# Side-chain replacements in an antibody Fv designed against archease

The target was protein archease from the TACK group.

Target sequence: MKRFEFLEHTSDAYVAAYGRTLEEAFENAALAMFEVMTDTSKVEPRERFEVSATGFDLYSLLYNWLEELLIIYYVNNVLLSRFKVREIAREGEEYHIAGEAYGEPFDPSRHEQRVEVKAVTYSLMEIKEKDGEYEVRVVFDI

Starting Fv, numbered sequentially along each chain: VH: QVQLQQSGAELVRPGTSVKVSCKASGYKFTDGDMEWIKQRPGQGLEWIGVIGPHRGRTNYNEKFRVKATLTADKSSSTAYMQLSSLTSDDSAVYFCARRPLFYWGQGTLVTVSA VL: DIVMTQAAPSVPVTPGESVSISCRSSKSLDDKFYVDRLFWFLQRPGQSPQVLIYRIDWRVSGVPDRFSGSGSGTAFTLRISRVEAEDVGVYYCMQEYRRPLTFGSGTRLEIK

Predicted structure:
Amino acid sequence: MKRFEFLEHTSDAYVAAYGRTLEEAFENAALAMFEVMTDTSKVEPRERFEVSATGFDLYSLLYNWLEELLIIYYVNNVLLSRFKVREIAREGEEYHIAGEAYGEPFDPSRHEQRVEVKAVTYSLMEIKEKDGEYEVRVVFDI
Amino acid sequence: QVQLQQSGAELVRPGTSVKVSCKASGYKFTDGDMEWIKQRPGQGLEWIGVIGPHRGRTNYNEKFRVKATLTADKSSSTAYMQLSSLTSDDSAVYFCARRPLFYWGQGTLVTVSA
Amino acid sequence: DIVMTQAAPSVPVTPGESVSISCRSSKSLDDKFYVDRLFWFLQRPGQSPQVLIYRIDWRVSGVPDRFSGSGSGTAFTLRISRVEAEDVGVYYCMQEYRRPLTFGSGTRLEIK
């Protein structure tokens, strides 16, 4: 199963990410976001980071999940290459996500510098389920 | 840089309504949810609600669900909050704030006076 | 609604000393979901609030390292070492674990 693919966009990075579960689609969207910035296959999953977020709908949950990971990148000067969503759940009017991400400090001698993701956006955002498979689409501002 | 510019102070009469604006710049308006927060003098901060630019979705603190209406105009990168049936309890400074790291606007003073 | 309590409405401090500001939640912020979204804000006189700390202990870029956060469950602390005049203002904690978002009542830092 393809994890993600980049779609055509005139100025930003547009991604479709896939999963057999919604959790897996969110994981693969995170992987795609970091693939915009580097070759994630060259990033060792050495250091573990806890990640959690809430949202008032699934769109804000996807946005906040990805933004929390981007904050980890900026604050800790790390690249991330492995993502695990333990749970996406709804409690009342709120959606919750809990998981973890793995990576290592940025090292310019080992890690490719492609383009930097400035922000996650709601532009063209989609969350779809068809035939028991999930697809999320998101635009990253570069 | 991210900047939220709110409309100016309002002096209004009881029973009327007022609309506060929050214009976003330094990022795409579609990049984040917009929170609205009320601050009465000496009484701390109260969350009013949130509007997401994706399909204009909103979620309100039940306390404000009848009082406040949040809208957004993507073409002008502006979020709006309308307060209805104003009373003296509505006199406060109102802030917009951008998610997820909470960049705050400068605040808009609303004074409800007979 | 989750009630956030800051028991001290004000704390006086001598410049150069350290202070701690406490915040308690009416429910554990990590009792069902692993969520660590506890924020600290500073509101200086005449200004809008600004974020200092998120995720209990993560300083926002540009915040001096004399600000630190700690805590878990229902009890949280903001520590300010070597207090300076520019630190005067009201400090609020806020939870983003469950809507409605709720703030503590604020703790005013005053220079003696």

All structures and outcomes were computed predictions, and none was checked by experiment.

## Heavy CDR-H2 and light CDR-L1 and CDR-L3

The first mutant of the starting parent changed heavy histidine 54 to phenylalanine, heavy arginine 57 to glutamine, light tyrosine 34 to aspartate and light valine 35 to tyrosine. Heavy His54 had rested against target Tyr59, Tyr122 and Met125, while heavy Arg57 touched target Phe56 and paired with Asp57. Light Tyr34 and Val35 had contacted target Glu50 and Ser52, respectively. For predicted binding, the combination was strongly detrimental. No reliable complex emerged, and the loss could not be assigned to one replacement.

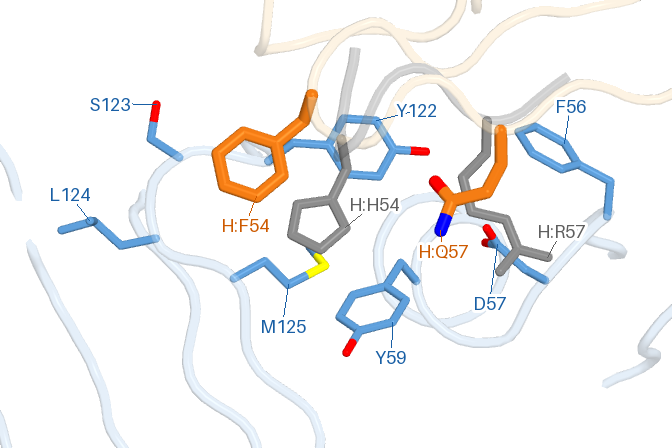
Heavy histidine 54 to phenylalanine and arginine 57 to glutamine, with old side chains gray, new ones orange and target residues, including Phe56, Asp57 and Tyr122, blue. Only one of the repeated predictions is pictured each time, with dashes for its possible hydrogen bonds; the text follows the consensus of the predictions, so the two can differ.

Light tyrosine 34 to aspartate was then tested alone, removing the ring that lay against target Glu50. The modelled interface became much weaker, and the Fv could not be placed with confidence. This replacement was thus damaging by itself, probably because it lost packing and brought negative charge to an acidic surface.

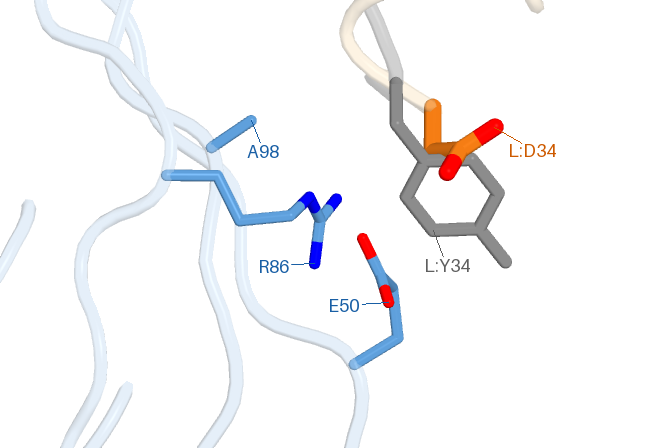
Light tyrosine 34 to aspartate, with target Glu50, Arg86 and Ala98.

Light tyrosine 97 to threonine shortened a residue that only grazed target Thr54 and His96. The predicted hold on the target was far looser, with no dependable binding mode. Such faint contacts did not explain the result, although the ring may have supported the neighbouring loops.

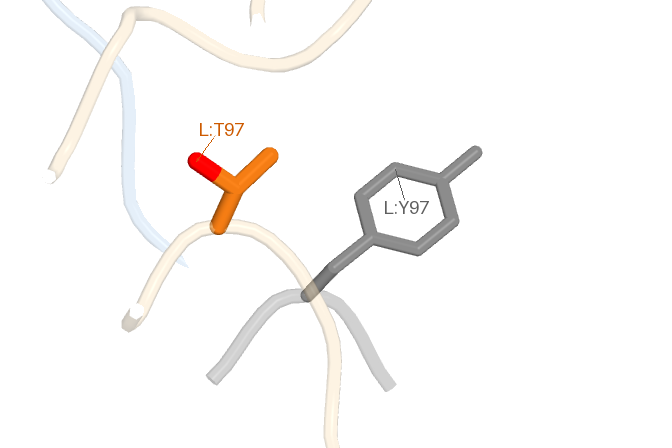
Light tyrosine 97 to threonine, with no target residue near enough to be drawn.

## The heavy chain around target Tyr122

Heavy aspartate 33 to glutamate lengthened a side chain that lay against target Tyr122 and hydrogen-bonded to it. The replacement was highly detrimental to computed binding and left the complex poorly defined. Since the charge was unchanged, the extra methylene probably spoiled the local fit.

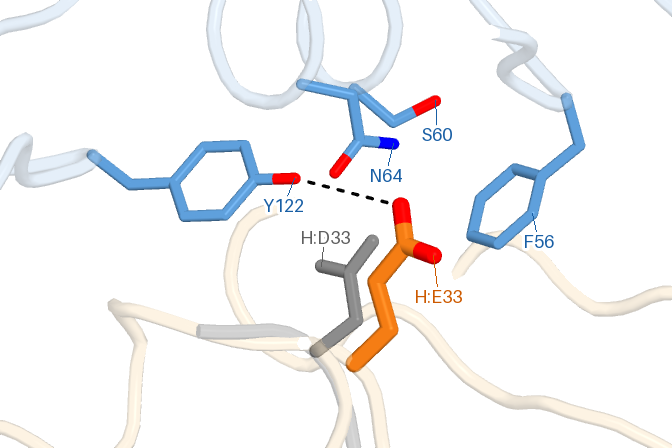
Heavy aspartate 33 to glutamate, with target Phe56, Ser60, Asn64 and Tyr122.

Heavy glycine 32 to valine added a branched side chain at a position in marginal contact with target Tyr63 and Tyr122. The predicted interface became much stronger, and this mutant became the parent. The valine itself made little contact, but its surroundings changed. Heavy Asp31 took over from heavy Thr30 in bonding to the backbone of target Tyr122, exchanged a hydrogen bond to target Tyr63 for one to Ser123, and no longer sat near the like-charged target Asp141. Light Arg55 also gained a salt bridge to target Glu68. Valine may have restricted a flexible loop to a more favorable shape.

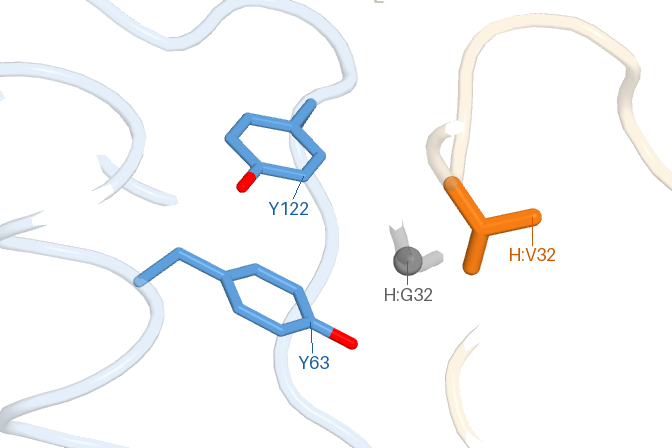
Heavy glycine 32 to valine, with target Tyr63 and Tyr122.

The next mutant combined heavy threonine 30 to isoleucine, heavy arginine 57 to histidine, heavy proline 100 to asparagine and light proline 100 to arginine. In the parent, heavy Thr30 hydrogen-bonded to target Ser123, and heavy Arg57 paired with target Asp57 amid Phe56, Tyr59 and Tyr122. Heavy Pro100 brushed target Tyr63, while light Pro100 had no lasting contact. The computed hold was tighter, and all four replacements were carried forward.

The Fv shifted on the target. Heavy Asn100 met target Ile71, heavy His57 kept only target Phe56, heavy Ile30 skimmed target Tyr122, and light Arg100 found no regular partner. Heavy Arg55 now paired with target Asp57, heavy Asp31 rearranged its hydrogen bonds, and heavy Asp33 lost its bond to target Tyr122. The new orientation may have fitted better, but no single replacement could be credited.

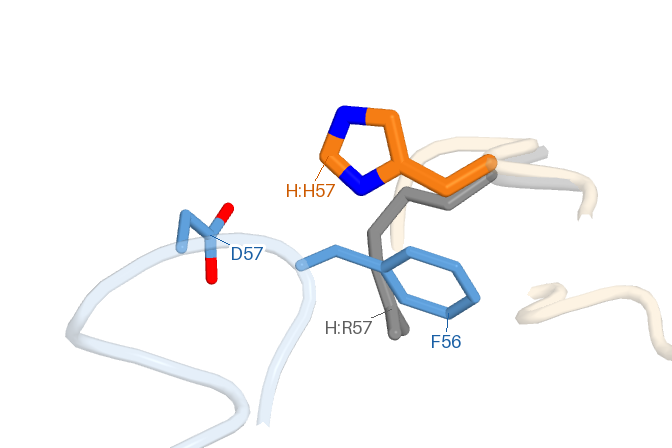
Heavy arginine 57 to histidine, with target Phe56 and Asp57 and the old binder laid onto the new pose.

## Light CDR-L1 along the target's strands and helix

Light tyrosine 34 to glycine removed a ring that now rested on target Thr54 and His96. This was detrimental to predicted binding. Glycine only grazed target Ser52, and light Arg99 lost its packing against target Glu94. Heavy Arg99 gained a salt bridge to target Glu68 and light Arg98 reached target His96, but these apparently did not make up for the missing ring.

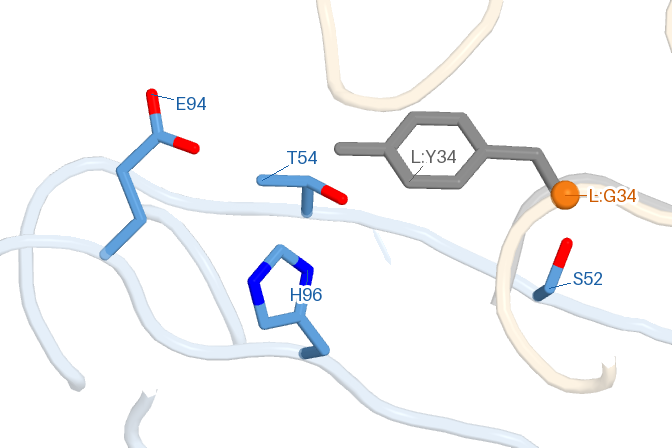
Light tyrosine 34 to glycine, with target Ser52, Thr54, Glu94 and His96.

Light arginine 37 to serine altered a salt-bridge partner of target Glu68. Under this replacement, the modelled interface became much weaker. Serine made no persistent contact, and light Phe33 lost its contact with target Ala89. Engaging the helix here probably required a long, positive side chain.

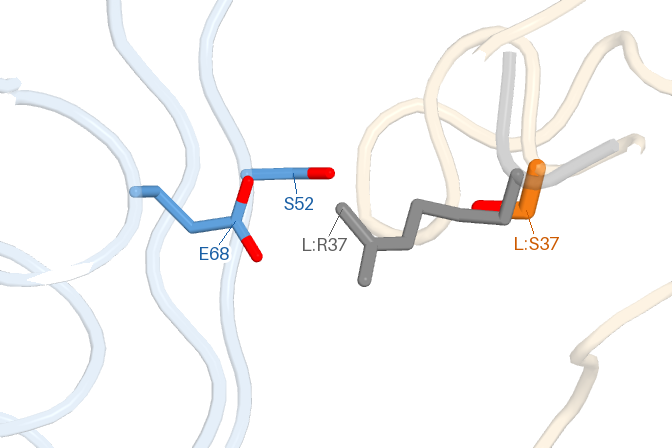
Light arginine 37 to serine, with target Ser52 and Glu68.

Light lysine 32 to glutamine neutralized a residue that formed a salt bridge with target Glu87. The predicted hold was neither clearly tighter nor looser, and the parent was retained. Glutamine hydrogen-bonded to the same glutamate and lay against target Ala98, while heavy Asp31 gained packing with target Tyr122. A neutral polar contact seemed able to stand in for the ion pair.

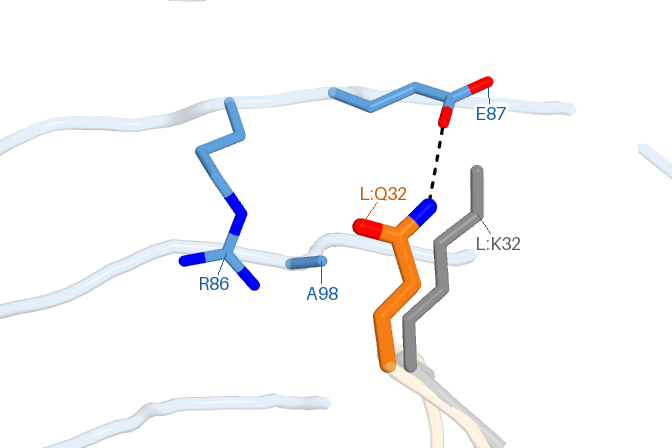
Light lysine 32 to glutamine, with target Arg86, Glu87 and Ala98.

## The CDR3 loops and their neighbours

Another mutant joined heavy arginine 99 to glutamine with light tyrosine 34 to glutamine, light valine 35 to isoleucine and light arginine 98 to leucine. Heavy Arg99 had hydrogen-bonded to target Asn64, and light Tyr34 had covered target Thr54 and His96. Light Val35 had touched target Glu50 and Ser52, with a backbone hydrogen bond to the latter, while light Arg98 brushed target Glu91 and Glu94. The set was strongly detrimental to computed binding.

Heavy Gln99 and light Ile35 preserved the earlier contacts, and light Leu98 remained peripheral. Light Gln34 traded ring packing for a hydrogen bond to target Thr54, and light Arg99 no longer lay against target Glu94. Losing an aromatic ring and two positive charges was a plausible cause, though these effects were not separated.

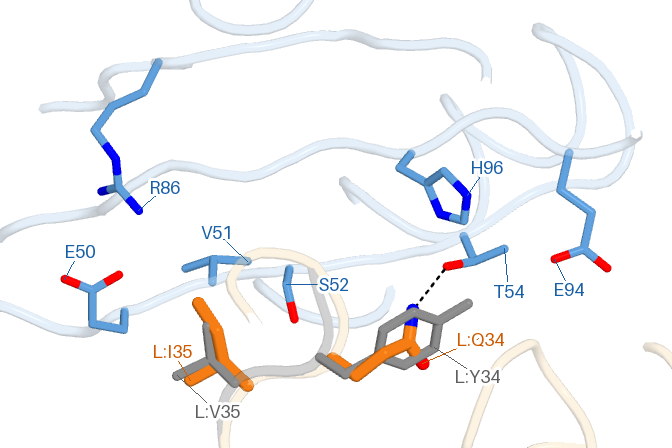
Light valine 35 to isoleucine and tyrosine 34 to glutamine, with target residues including Glu50, Ser52, Thr54 and His96.

Light arginine 99 to glutamate reversed the charge of a residue lying across target Thr54, Phe56 and Glu94. The predicted interface became far weaker. Glutamate scarcely reached target Thr54 and Phe56, although light Arg98 gained a salt bridge to target Glu94. Reduced packing and charge repulsion probably both contributed.

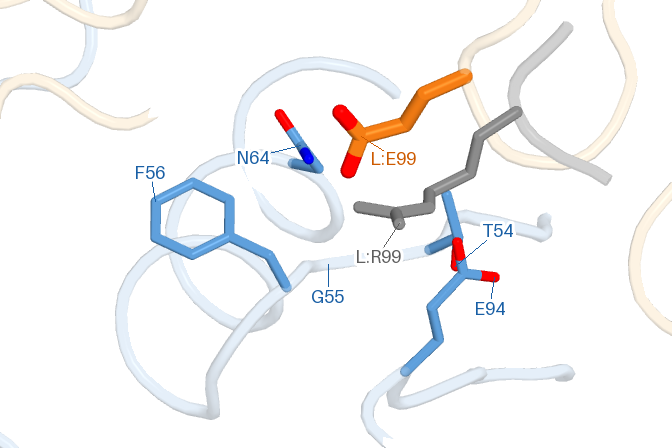
Light arginine 99 to glutamate, with target residues including Thr54, Phe56 and Glu94.

Heavy phenylalanine 102 to tyrosine added a hydroxyl to a ring seated on target Ile71 and Val75. The modelled hold was looser. Tyrosine kept no stable contact with the target, though heavy His57 gained one with target Asp57. The hydroxyl was presumably hard to accommodate beside this nonpolar helical patch.

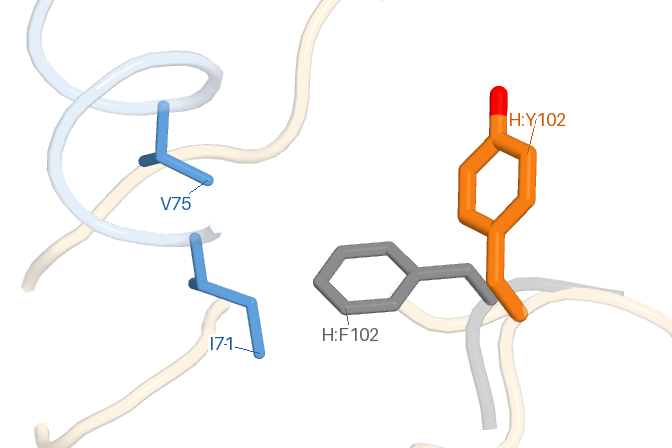
Heavy phenylalanine 102 to tyrosine, with target Ile71 and Val75.

## Polar contacts of light CDR-L2 and the CDR1 loops

Light arginine 55 to threonine shortened a side chain that hydrogen-bonded to the backbone of target Glu50. For predicted binding, this was highly detrimental. Threonine lost touch with the target, probably for lack of reach, and a new salt bridge between light Arg100 and target Glu94 did not compensate.

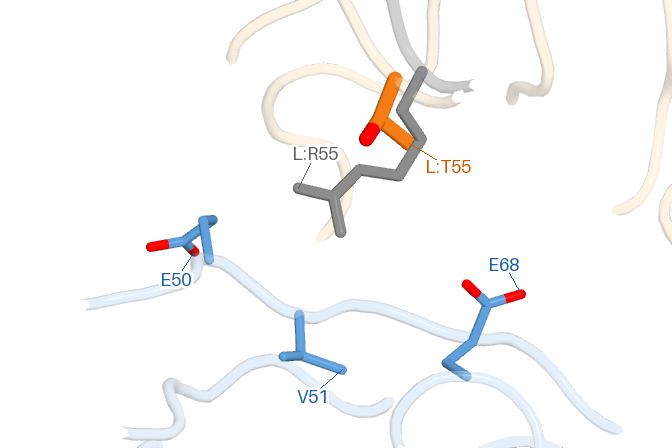
Light arginine 55 to threonine, with target Glu50, Val51 and Glu68.

Heavy aspartate 31 to glutamine neutralized a residue that touched target Thr121 and made hydrogen bonds with target Tyr63 and the Tyr122 backbone. The computed interface became stronger, and the mutant became the parent. Glutamine only brushed target Tyr63 and Tyr122, but heavy Lys28 gained a salt bridge to target Asp141. Removing a negative charge may have eased the loop's approach to this acidic region.

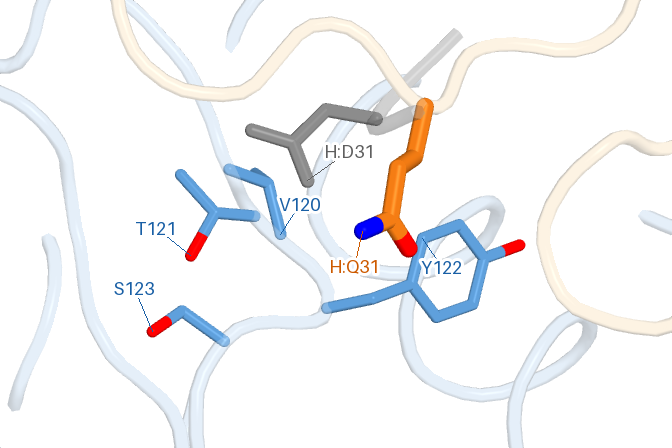
Heavy aspartate 31 to glutamine, with target Val120, Thr121, Tyr122 and Ser123.

Light arginine 55 to serine placed a small polar residue at the position bonded to the target Glu50 backbone. The predicted hold was far looser, and no trustworthy arrangement of the complex was found. Like threonine, serine was probably too short to make that bond.

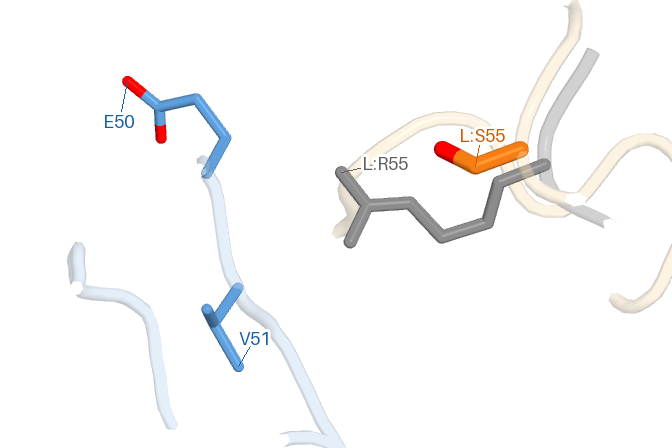
Light arginine 55 to serine, with target Glu50 and Val51.

Light lysine 32 to leucine made the salt-bridge partner of target Glu87 nonpolar. The modelled interface became much weaker, leaving the position of the Fv uncertain. Because glutamine had been tolerated, the likely problem was the absence of a hydrogen-bond donor more than the loss of charge.

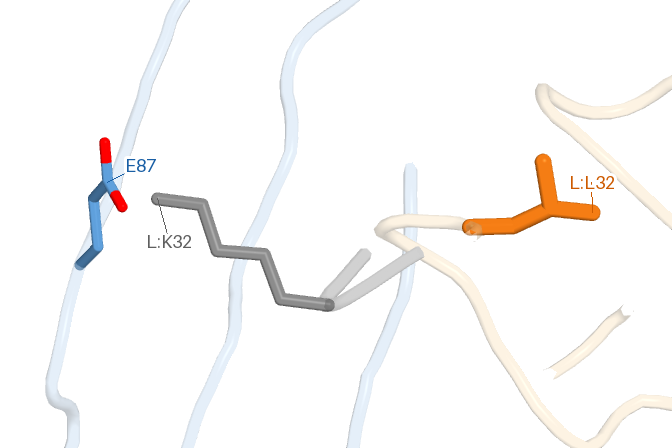
Light lysine 32 to leucine, with target Glu87 and the mutant laid onto the parent's pose.

## The interface as a whole

The best design carried heavy Ile30, Gln31, Val32, His57 and Asn100 together with light Arg100. Its interface was confidently modelled and predicted to be far better than that of the starting Fv.

Best design: VH: QVQLQQSGAELVRPGTSVKVSCKASGYKFIQVDMEWIKQRPGQGLEWIGVIGPHRGHTNYNEKFRVKATLTADKSSSTAYMQLSSLTSDDSAVYFCARRNLFYWGQGTLVTVSA VL: DIVMTQAAPSVPVTPGESVSISCRSSKSLDDKFYVDRLFWFLQRPGQSPQVLIYRIDWRVSGVPDRFSGSGSGTAFTLRISRVEAEDVGVYYCMQEYRRRLTFGSGTRLEIK

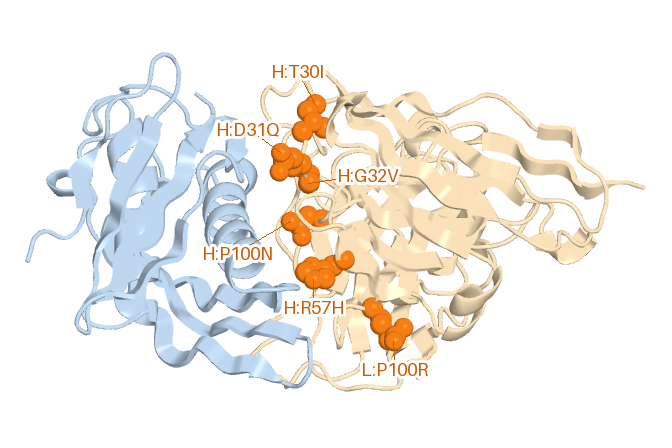
The whole complex, with the target pale blue, the binder pale orange and side chains that differ from the start as orange spheres.

The predictions favored long, positive side chains on this acidic target: light Arg37 at target Glu68, light Arg55 at the target Glu50 backbone, and light Arg99 across target Thr54, Phe56 and Glu94. Light position 32 accepted either lysine or glutamine as a donor to target Glu87. Aromatic rings were preferred at light Tyr34, over the target's strands, at heavy Phe102, against target Ile71 and Val75, and at light Tyr97, despite its sparse contacts. Heavy Lys28 and Phe29 and light Phe33 and Trp58 also lined the modelled interface but were never varied.

In heavy CDR-H1, the predictions favored glutamine over aspartate at 31, valine over glycine at 32 and, in the starting pose, aspartate over glutamate at 33. They disfavored acidic residues at light 34 and 99, short side chains at light 37 and 55, leucine at light 32, and a hydroxyl on the ring at heavy 102.